Nanobody replacements against a putative bacterial transposase

Target, a putative transposase from bacteria: MAKRTRHATYNTNYHLVWCPKFRRPVLAGDVGKRLAELLPEYVRALDGEVIDLVVQPDHVHLFASFPPDLAISQIVYRLKGASARQLRKEFPHLKSRLPSLWTRSYYVGTAGNVSAATIQRYIDAQKGR

Starting nanobody, numbered sequentially rather than by an antibody scheme: EVQLLESGGGLVQAGDSLRLSCAASGRTSSIRRMGWFRQAPGKEREFVAAIFVAFPFAYYADSVKGRFTISRDNAKNTVYLQMNSLKPEDTAIYYCAALTRIFYGLSVDPADWDYWGQGTQVTVSS

Here is the predicted structure of the unmutated complex.
Amino acid sequence: MAKRTRHATYNTNYHLVWCPKFRRPVLAGDVGKRLAELLPEYVRALDGEVIDLVVQPDHVHLFASFPPDLAISQIVYRLKGASARQLRKEFPHLKSRLPSLWTRSYYVGTAGNVSAATIQRYIDAQKGR
Amino acid sequence: EVQLLESGGGLVQAGDSLRLSCAASGRTSSIRRMGWFRQAPGKEREFVAAIFVAFPFAYYADSVKGRFTISRDNAKNTVYLQMNSLKPEDTAIYYCAALTRIFYGLSVDPADWDYWGQGTQVTVSS
């Protein structure tokens, strides 16, 4: 029997980084703690696994593996959408003070092409956006 | 039950380089990050550097940025700390540590780390 390639046998590990709108430090305190609870649930709902998660006041690092069933752009879209809906519901100031929770963009890296300098440049570029 | 074994410490002159190694064994699949801390006499244990297991992404204490580089050999479950331009204030016992829990911040607090090595002495003379 031929080995099932890429559909069921292999997951891809991603380093995902994204920021709140304008890069405002809105993920401090209870918002950040809540995000850290929600993201693992959403990752599991997409058949992924959290490897590690770092929430900073003005950006998120998500290290996660996903099967190849869904493009990484669609995975990020769903994670950002679900978290924005839930956090803005639970923390009204995120709804009243921001036009959206997240910027449109994200950084994605895989093994062999992740650099701290590139990630910092991405984060710096999100200020005011 | 993770075991960590440091090596590579010693006595060097200011300006010299030194490379520390830390080999992990036991339930290494549970390790999410590996890192280095240090403790000088009469001081608290302080963060030096850490690296994520899934990616070669690292973070450093401000006092060592640009001089120290942490790296990992995925095949051997070993991390290294390359210490360049050593100063007398780098003198300390250097401890390898492993983080096995999901932790939502950049952990620099020793209390957040689950497993520790025995330490290796680094002495930098002027």

All structures and binding outcomes here come from computation, not measurement.

1. The first step changes Tyr104 to Gly in the nanobody's CDR3. The tyrosine rests against Lys33 and Ala36 on a target helix, while its backbone hydrogen-bonds to that of target Val55. The replacement is predicted to be strongly beneficial and becomes the parent, the design that the next step builds on. Glycine gives up the helix contacts but keeps the hydrogen bond. Removing the ring may let the loop settle more comfortably against the target strand.

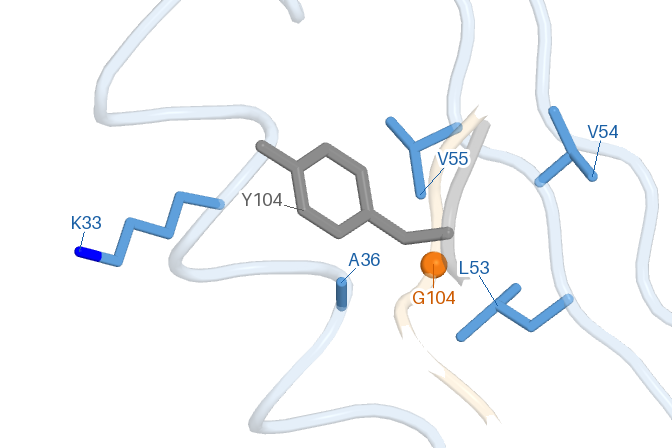
Tyr104 to Gly near target Lys33, Ala36 and Val55, with the old side chain gray, the new residue orange and target residues blue. These views use one predicted model apiece and draw its polar contacts as dashes; the discussion ignores those that don't recur across predictions.

2. This step combines Arg32 to Trp (CDR1), Phe55 to Tyr and Phe57 to Met (CDR2), and Leu106 to Asn (CDR3). Arg32 hydrogen-bonds to the backbone of target Ile51, and Leu106 touches target Val54. Phe55 meets the target's His15 and Phe63, and Phe57 its His15, His61, Ala116 and Ile119. The variant is a far poorer predicted binder. No reliable bound arrangement emerges, and with all three loops altered, the cause cannot be singled out.

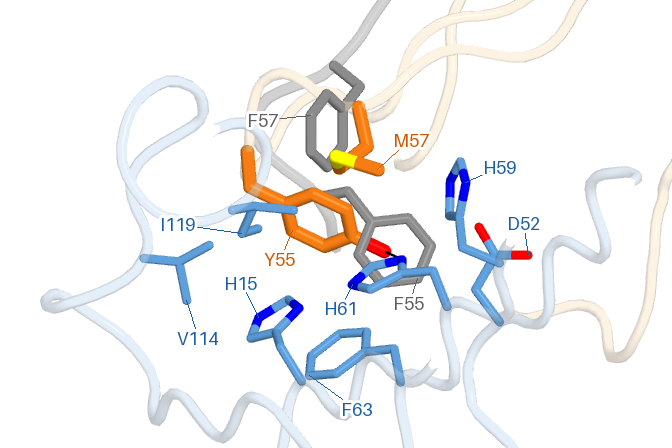
Phe55 to Tyr and Phe57 to Met near target His15, His61, Phe63 and Ile119.

3. Next comes Arg32 to Tyr alone, at the residue that bonds to the target's Ile51 backbone. This is expected to reduce affinity sharply, and again the complex cannot be modelled with confidence. Arginine's long, flexible hydrogen-bond donor probably reaches the target strand in a way a rigid ring cannot, which could also account for step 2.

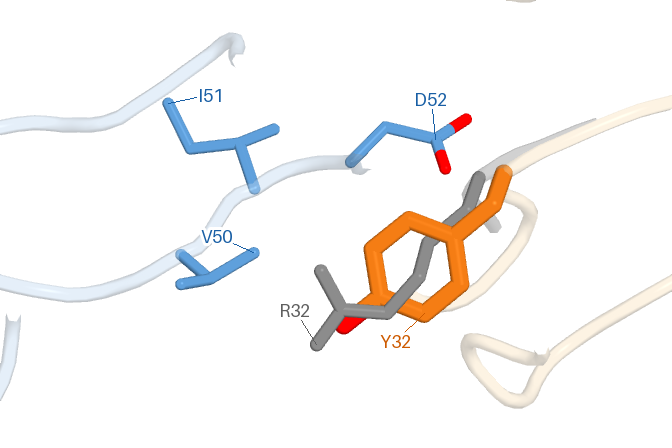
Arg32 to Tyr beside target Val50, Ile51 and Asp52.

4. The replacements are Ala54 to Asn, Pro56 to Asp and Phe57 to Leu in CDR2, plus Gly104 to Tyr. In the same order, the old residues contact the target's Phe63, its Val114, its His15, His61, Ala116 and Ile119, and its Val55 backbone. The set is predicted to be highly deleterious, and the binder's placement becomes uncertain. Undoing step 1 probably contributes, as may putting a charge beside a hydrophobic valine.

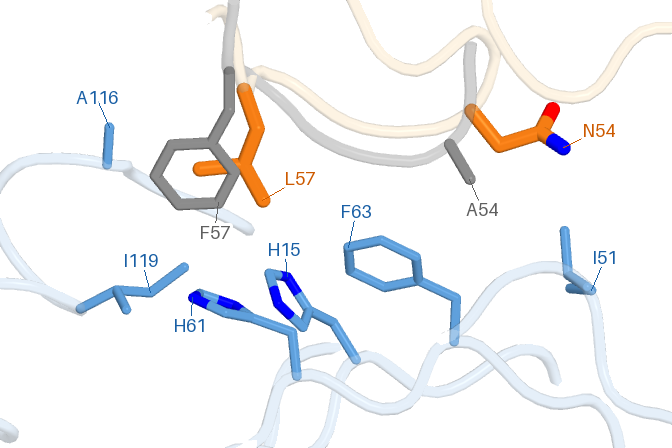
Phe57 to Leu and Ala54 to Asn near target His15, Ile51, His61 and Phe63.

5. Arg33 to Leu in CDR1 is paired with Phe103 to Met in CDR3. The arginine forms a salt bridge with target Asp52, while the phenylalanine only grazes target Ala36. Predicted binding is much poorer. The nanobody shifts, bringing Leu33 against target Val54 and Met103 against target Pro40. The salt bridge and Arg32's hydrogen bond both disappear, and the new hydrophobic contacts apparently do not compensate.

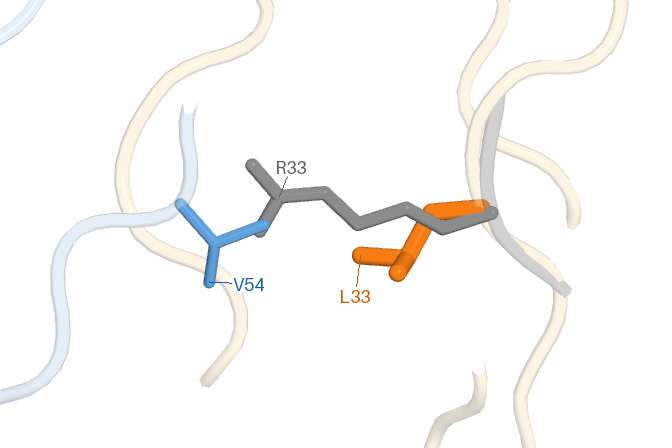
Arg33 to Leu near target Val54, with the old binder superimposed on the new pose.

6. Here Phe52 to Tyr in CDR2 joins Gly104 to Asn, Gly105 to Val and Leu106 to Asp. Phe52 lies against target Asp52 and Val54, Gly104 bonds to target Val55, Gly105 skims target Leu53 and Val54, and Leu106 also meets that Val54. The combination is expected to reduce affinity. Asn104 keeps the backbone bond and reaches target Ala36, and Asp106 hydrogen-bonds to target Gln56, but Arg33's salt bridge is lost. Filling in both glycines may constrain the loop, though neither change is isolated.

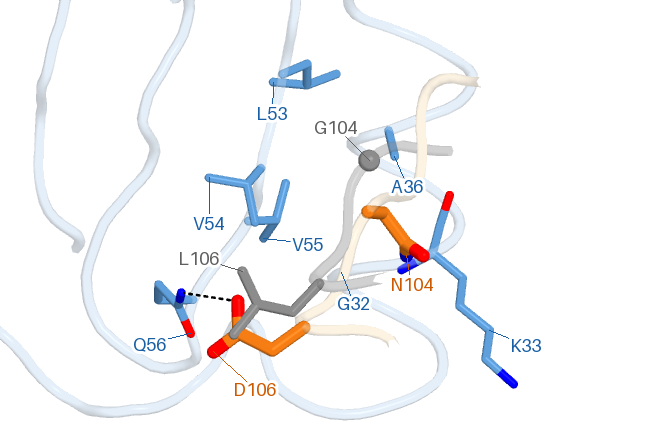
Gly104 to Asn and Leu106 to Asp near target Ala36, Val54, Val55 and Gln56.

7. Arg33 to Leu is now tried with Phe52 to Trp. Both old residues contact target Asp52, the arginine through its salt bridge, and Phe52 also touches target Val54. The pair makes a much poorer predicted binder. Trp52 extends to target His61 and Phe63, but Leu33 finds no stable partner, the nanobody moves and Arg32 loses its hydrogen bond. The resemblance to step 5 casts suspicion on the shared leucine.

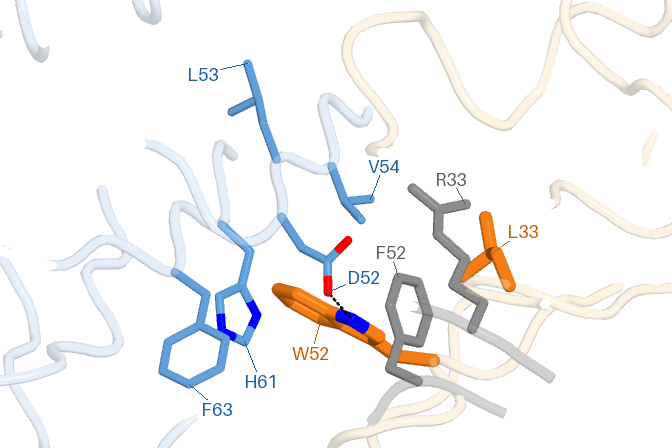
Phe52 to Trp and Arg33 to Leu near target Asp52, Val54, His61 and Phe63.

8. This step makes Ala54 to Asn and, in CDR3, Asp109 to Gly. Ala54 touches target Phe63, whereas Asp109 has no consistent target contact. The pair is predicted to be beneficial and becomes the parent. Asn54 keeps the Phe63 contact, adds target Asp52 and makes a backbone hydrogen bond with target His15. Phe55 gains target Leu53 and Val54, while Gly109 stays off the interface. A better-seated CDR2 may explain the gain, which comes despite the loss of Arg33's salt bridge, but the credit cannot be divided.

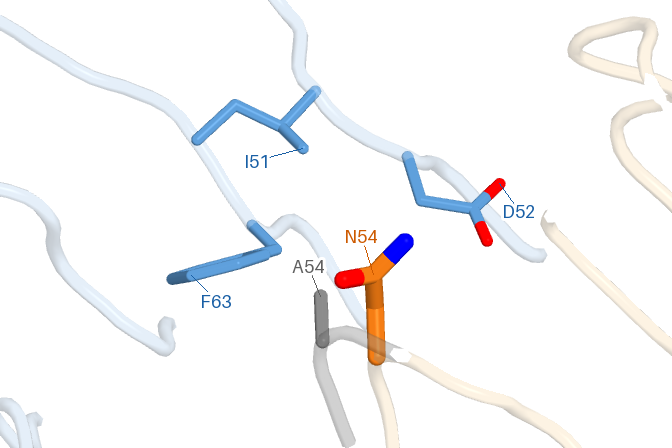
Ala54 to Asn beside target Ile51, Asp52 and Phe63.

9. Pro56 to Phe and Phe57 to Ser go in with Ile102 to Ser and Leu106 to Met in CDR3. On the target, Pro56 touches Val114, Ala116 and Ile119, Phe57 touches His61, Ile102 touches Val50, and Leu106 touches Gln56. A large reduction in affinity is expected. Phe56 stays near target Val114 and Met106 meets target Val54, but Ser57 loses steady contact and Ser102 only brushes the target. Lost hydrophobic packing and the loss of proline's rigidity are both plausible causes.

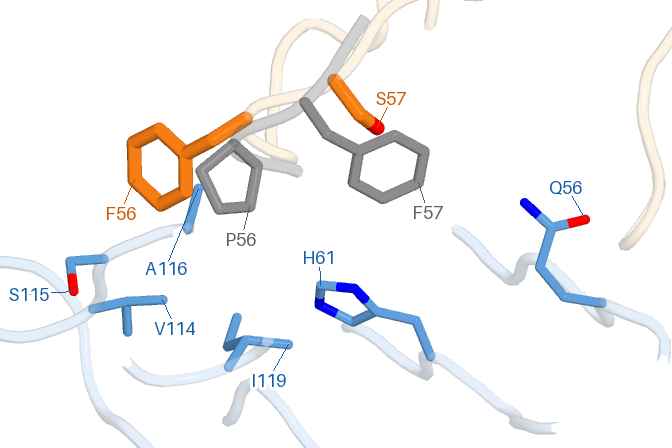
Pro56 to Phe and Phe57 to Ser near target His61, Val114, Ala116 and Ile119.

10. The replacements are Phe57 to Gln, Ile102 to Val, Phe103 to Ile and Gly105 to Thr. Phe57 rests on target His61 and Ile102 on target Val50. Phe103 has no lasting contact, and Gly105 lightly touches target Val54 and Val55. This variant is a better predicted binder, so all four carry forward in the new parent. Gln57 hydrogen-bonds to target Gln56, Val102 keeps its partner, Ile103 grazes target Ala36 and Thr105 meets target Lys33. Together these may outweigh Asn54's lost contacts with target His15 and Asp52.

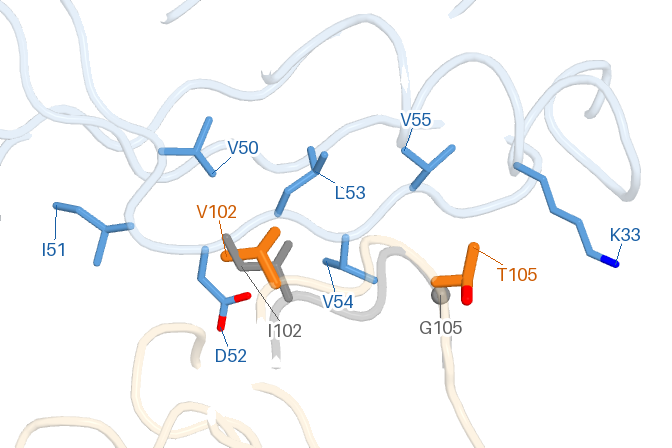
Ile102 to Val and Gly105 to Thr near target Lys33, Val50, Val54 and Val55.

11. Pro56 to Asp is combined with Gly104 to Asn. The proline sits against target Val114 and Ala116, and the glycine holds the backbone bond to target Val55. The result is predicted to be severely deleterious, with no dependable model of the complex. Asn104 still allowed a defined complex in step 6, whereas Asp56 also appeared in step 4. That hints that a charge suits this nonpolar patch badly.

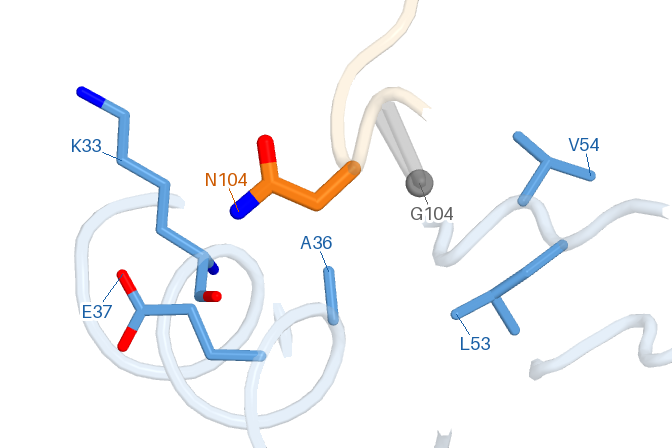
Gly104 to Asn near target Lys33, Ala36 and Val54, with the variant superimposed on the earlier design's pose.

12. Phe55 to His is tested alone. The phenylalanine nestles among target His15, Asp52, Leu53, Val54, His61 and Phe63. The replacement is expected to reduce affinity greatly. Histidine retains only His15 and Phe63 from that group, and the return of Arg33's salt bridge does not make up for it. A smaller, polar ring seems a poor match for this largely hydrophobic strand surface.

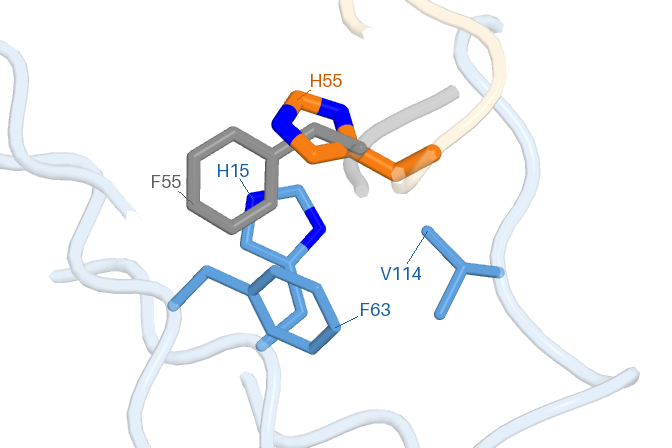
Phe55 to His near target His15, Phe63 and Val114, with the old binder superimposed on the new pose.

13. This step brings together Arg33 to His, Phe52 to Leu, Phe55 to Leu and Leu106 to Ser. Arg33 only skims target Leu53, Phe52 touches target Val54, Phe55 covers the patch just described, and Leu106 meets target Val54 and Gln56. The variant is a far poorer predicted binder. His33 hydrogen-bonds to target Asp52 and Leu52 keeps its contact, but Leu55 holds only target Val54, His61 and Phe63, and Ser106 makes little contact. Thinner packing is the likely cost.

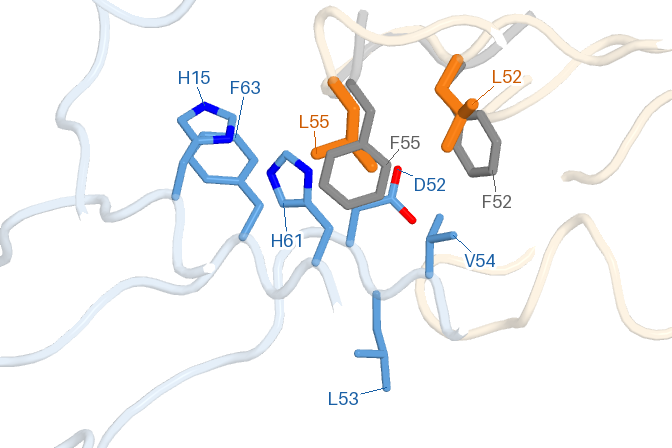
Phe55 to Leu and Phe52 to Leu near target His15, Val54, His61 and Phe63.

14. Phe55 to Val replaces the ring spanning target His15, Asp52 to Val54, His61 and Phe63. It is predicted to be deleterious, though less so than histidine. Valine reaches only target Val54 and His61, and Leu106 loses its contact with that Val54. With step 12, this suggests that the position needs both size and nonpolar character.

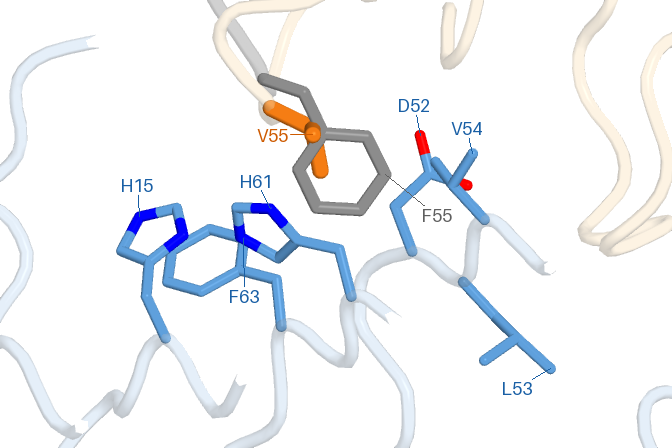
Phe55 to Val among target His15, Asp52, Leu53, Val54, His61 and Phe63.

15. Gly104 to Ser adds a small side chain at the backbone link to target Val55. Affinity is expected to fall. The link survives, but Val102 leaves target Val50, Phe55 leaves target His15, and Gln57 loses its bond to target Gln56. As with tyrosine, a side chain here may disturb how the loop sits.

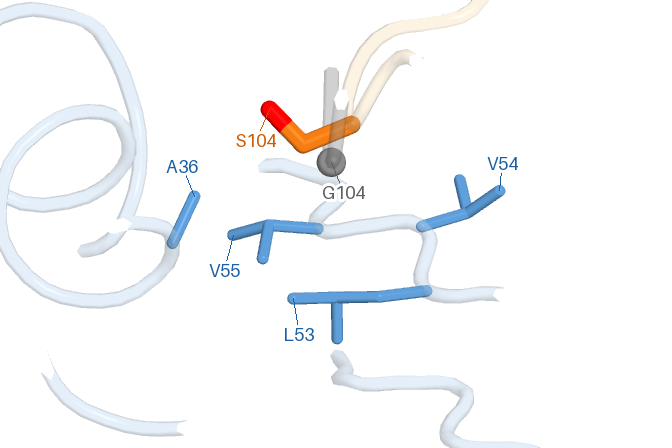
Gly104 to Ser near target Ala36, Leu53, Val54 and Val55.

16. Leu106 to Asn changes a residue lying against target Val54 and Gln56. The replacement is predicted to be neutral, and the parent is kept. Asparagine hydrogen-bonds to target Gln56, apparently a fair exchange for leucine's packing. It is therefore unlikely to have been the main problem in step 2.

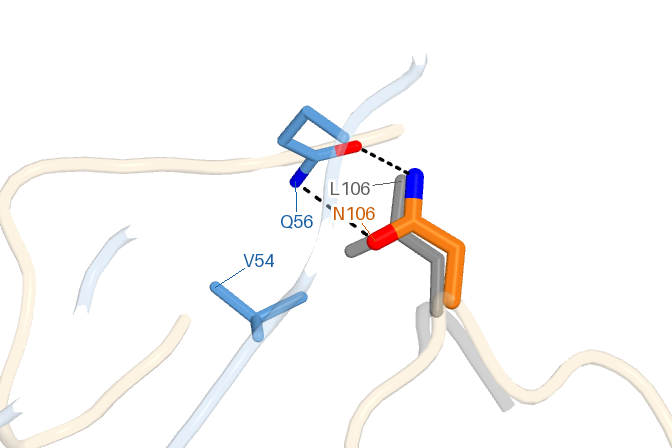
Leu106 to Asn beside target Val54 and Gln56.

The best design overall is the one from step 10, a far better predicted binder than the start, with a confidently modelled interface. It carries Ala54 to Asn, Phe57 to Gln, Ile102 to Val, Phe103 to Ile, Tyr104 to Gly, Gly105 to Thr and Asp109 to Gly.

Final sequence: EVQLLESGGGLVQAGDSLRLSCAASGRTSSIRRMGWFRQAPGKEREFVAAIFVNFPQAYYADSVKGRFTISRDNAKNTVYLQMNSLKPEDTAIYYCAALTRVIGTLSVGPADWDYWGQGTQVTVSS

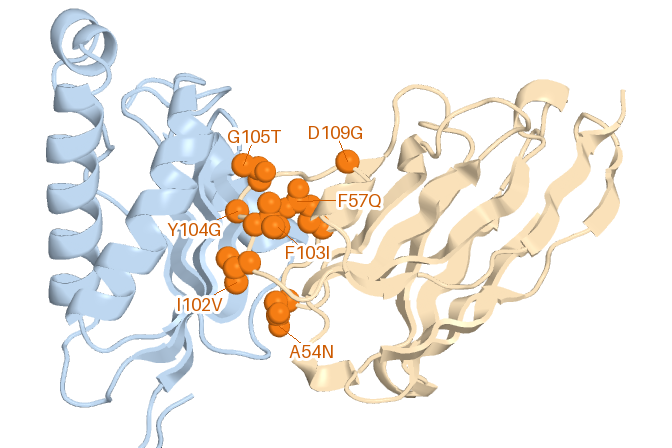
The final complex, with the target pale blue, the binder pale orange and side chains that differ from the start as orange spheres.

Against this target, the predictions favor a binder that grips the stretch from Val50 to Gln56 and the neighboring His15, His61 and Phe63. Single replacements give the clearest guidance: the binder does best with arginine at 32 to reach the target's Ile51 backbone, phenylalanine at 55 to cover the strand surface, and glycine at 104 to pair with the target's Val55 backbone. Binder position 106 accepts leucine or asparagine.

Combined replacements more tentatively favor Phe52 against target Val54, Asn54 against target Phe63, Pro56 against target Val114 and Ala116, Gln57 bonding to target Gln56, Val102 against target Val50, and Thr105 beside target Lys33. The salt bridge to target Asp52 appears dispensable, although every variant that replaced Arg33 fared poorly. The predictions argue against an aromatic ring at binder position 32, a smaller or more polar residue at 55, a side chain at 104 and, less certainly, a negative charge at 56.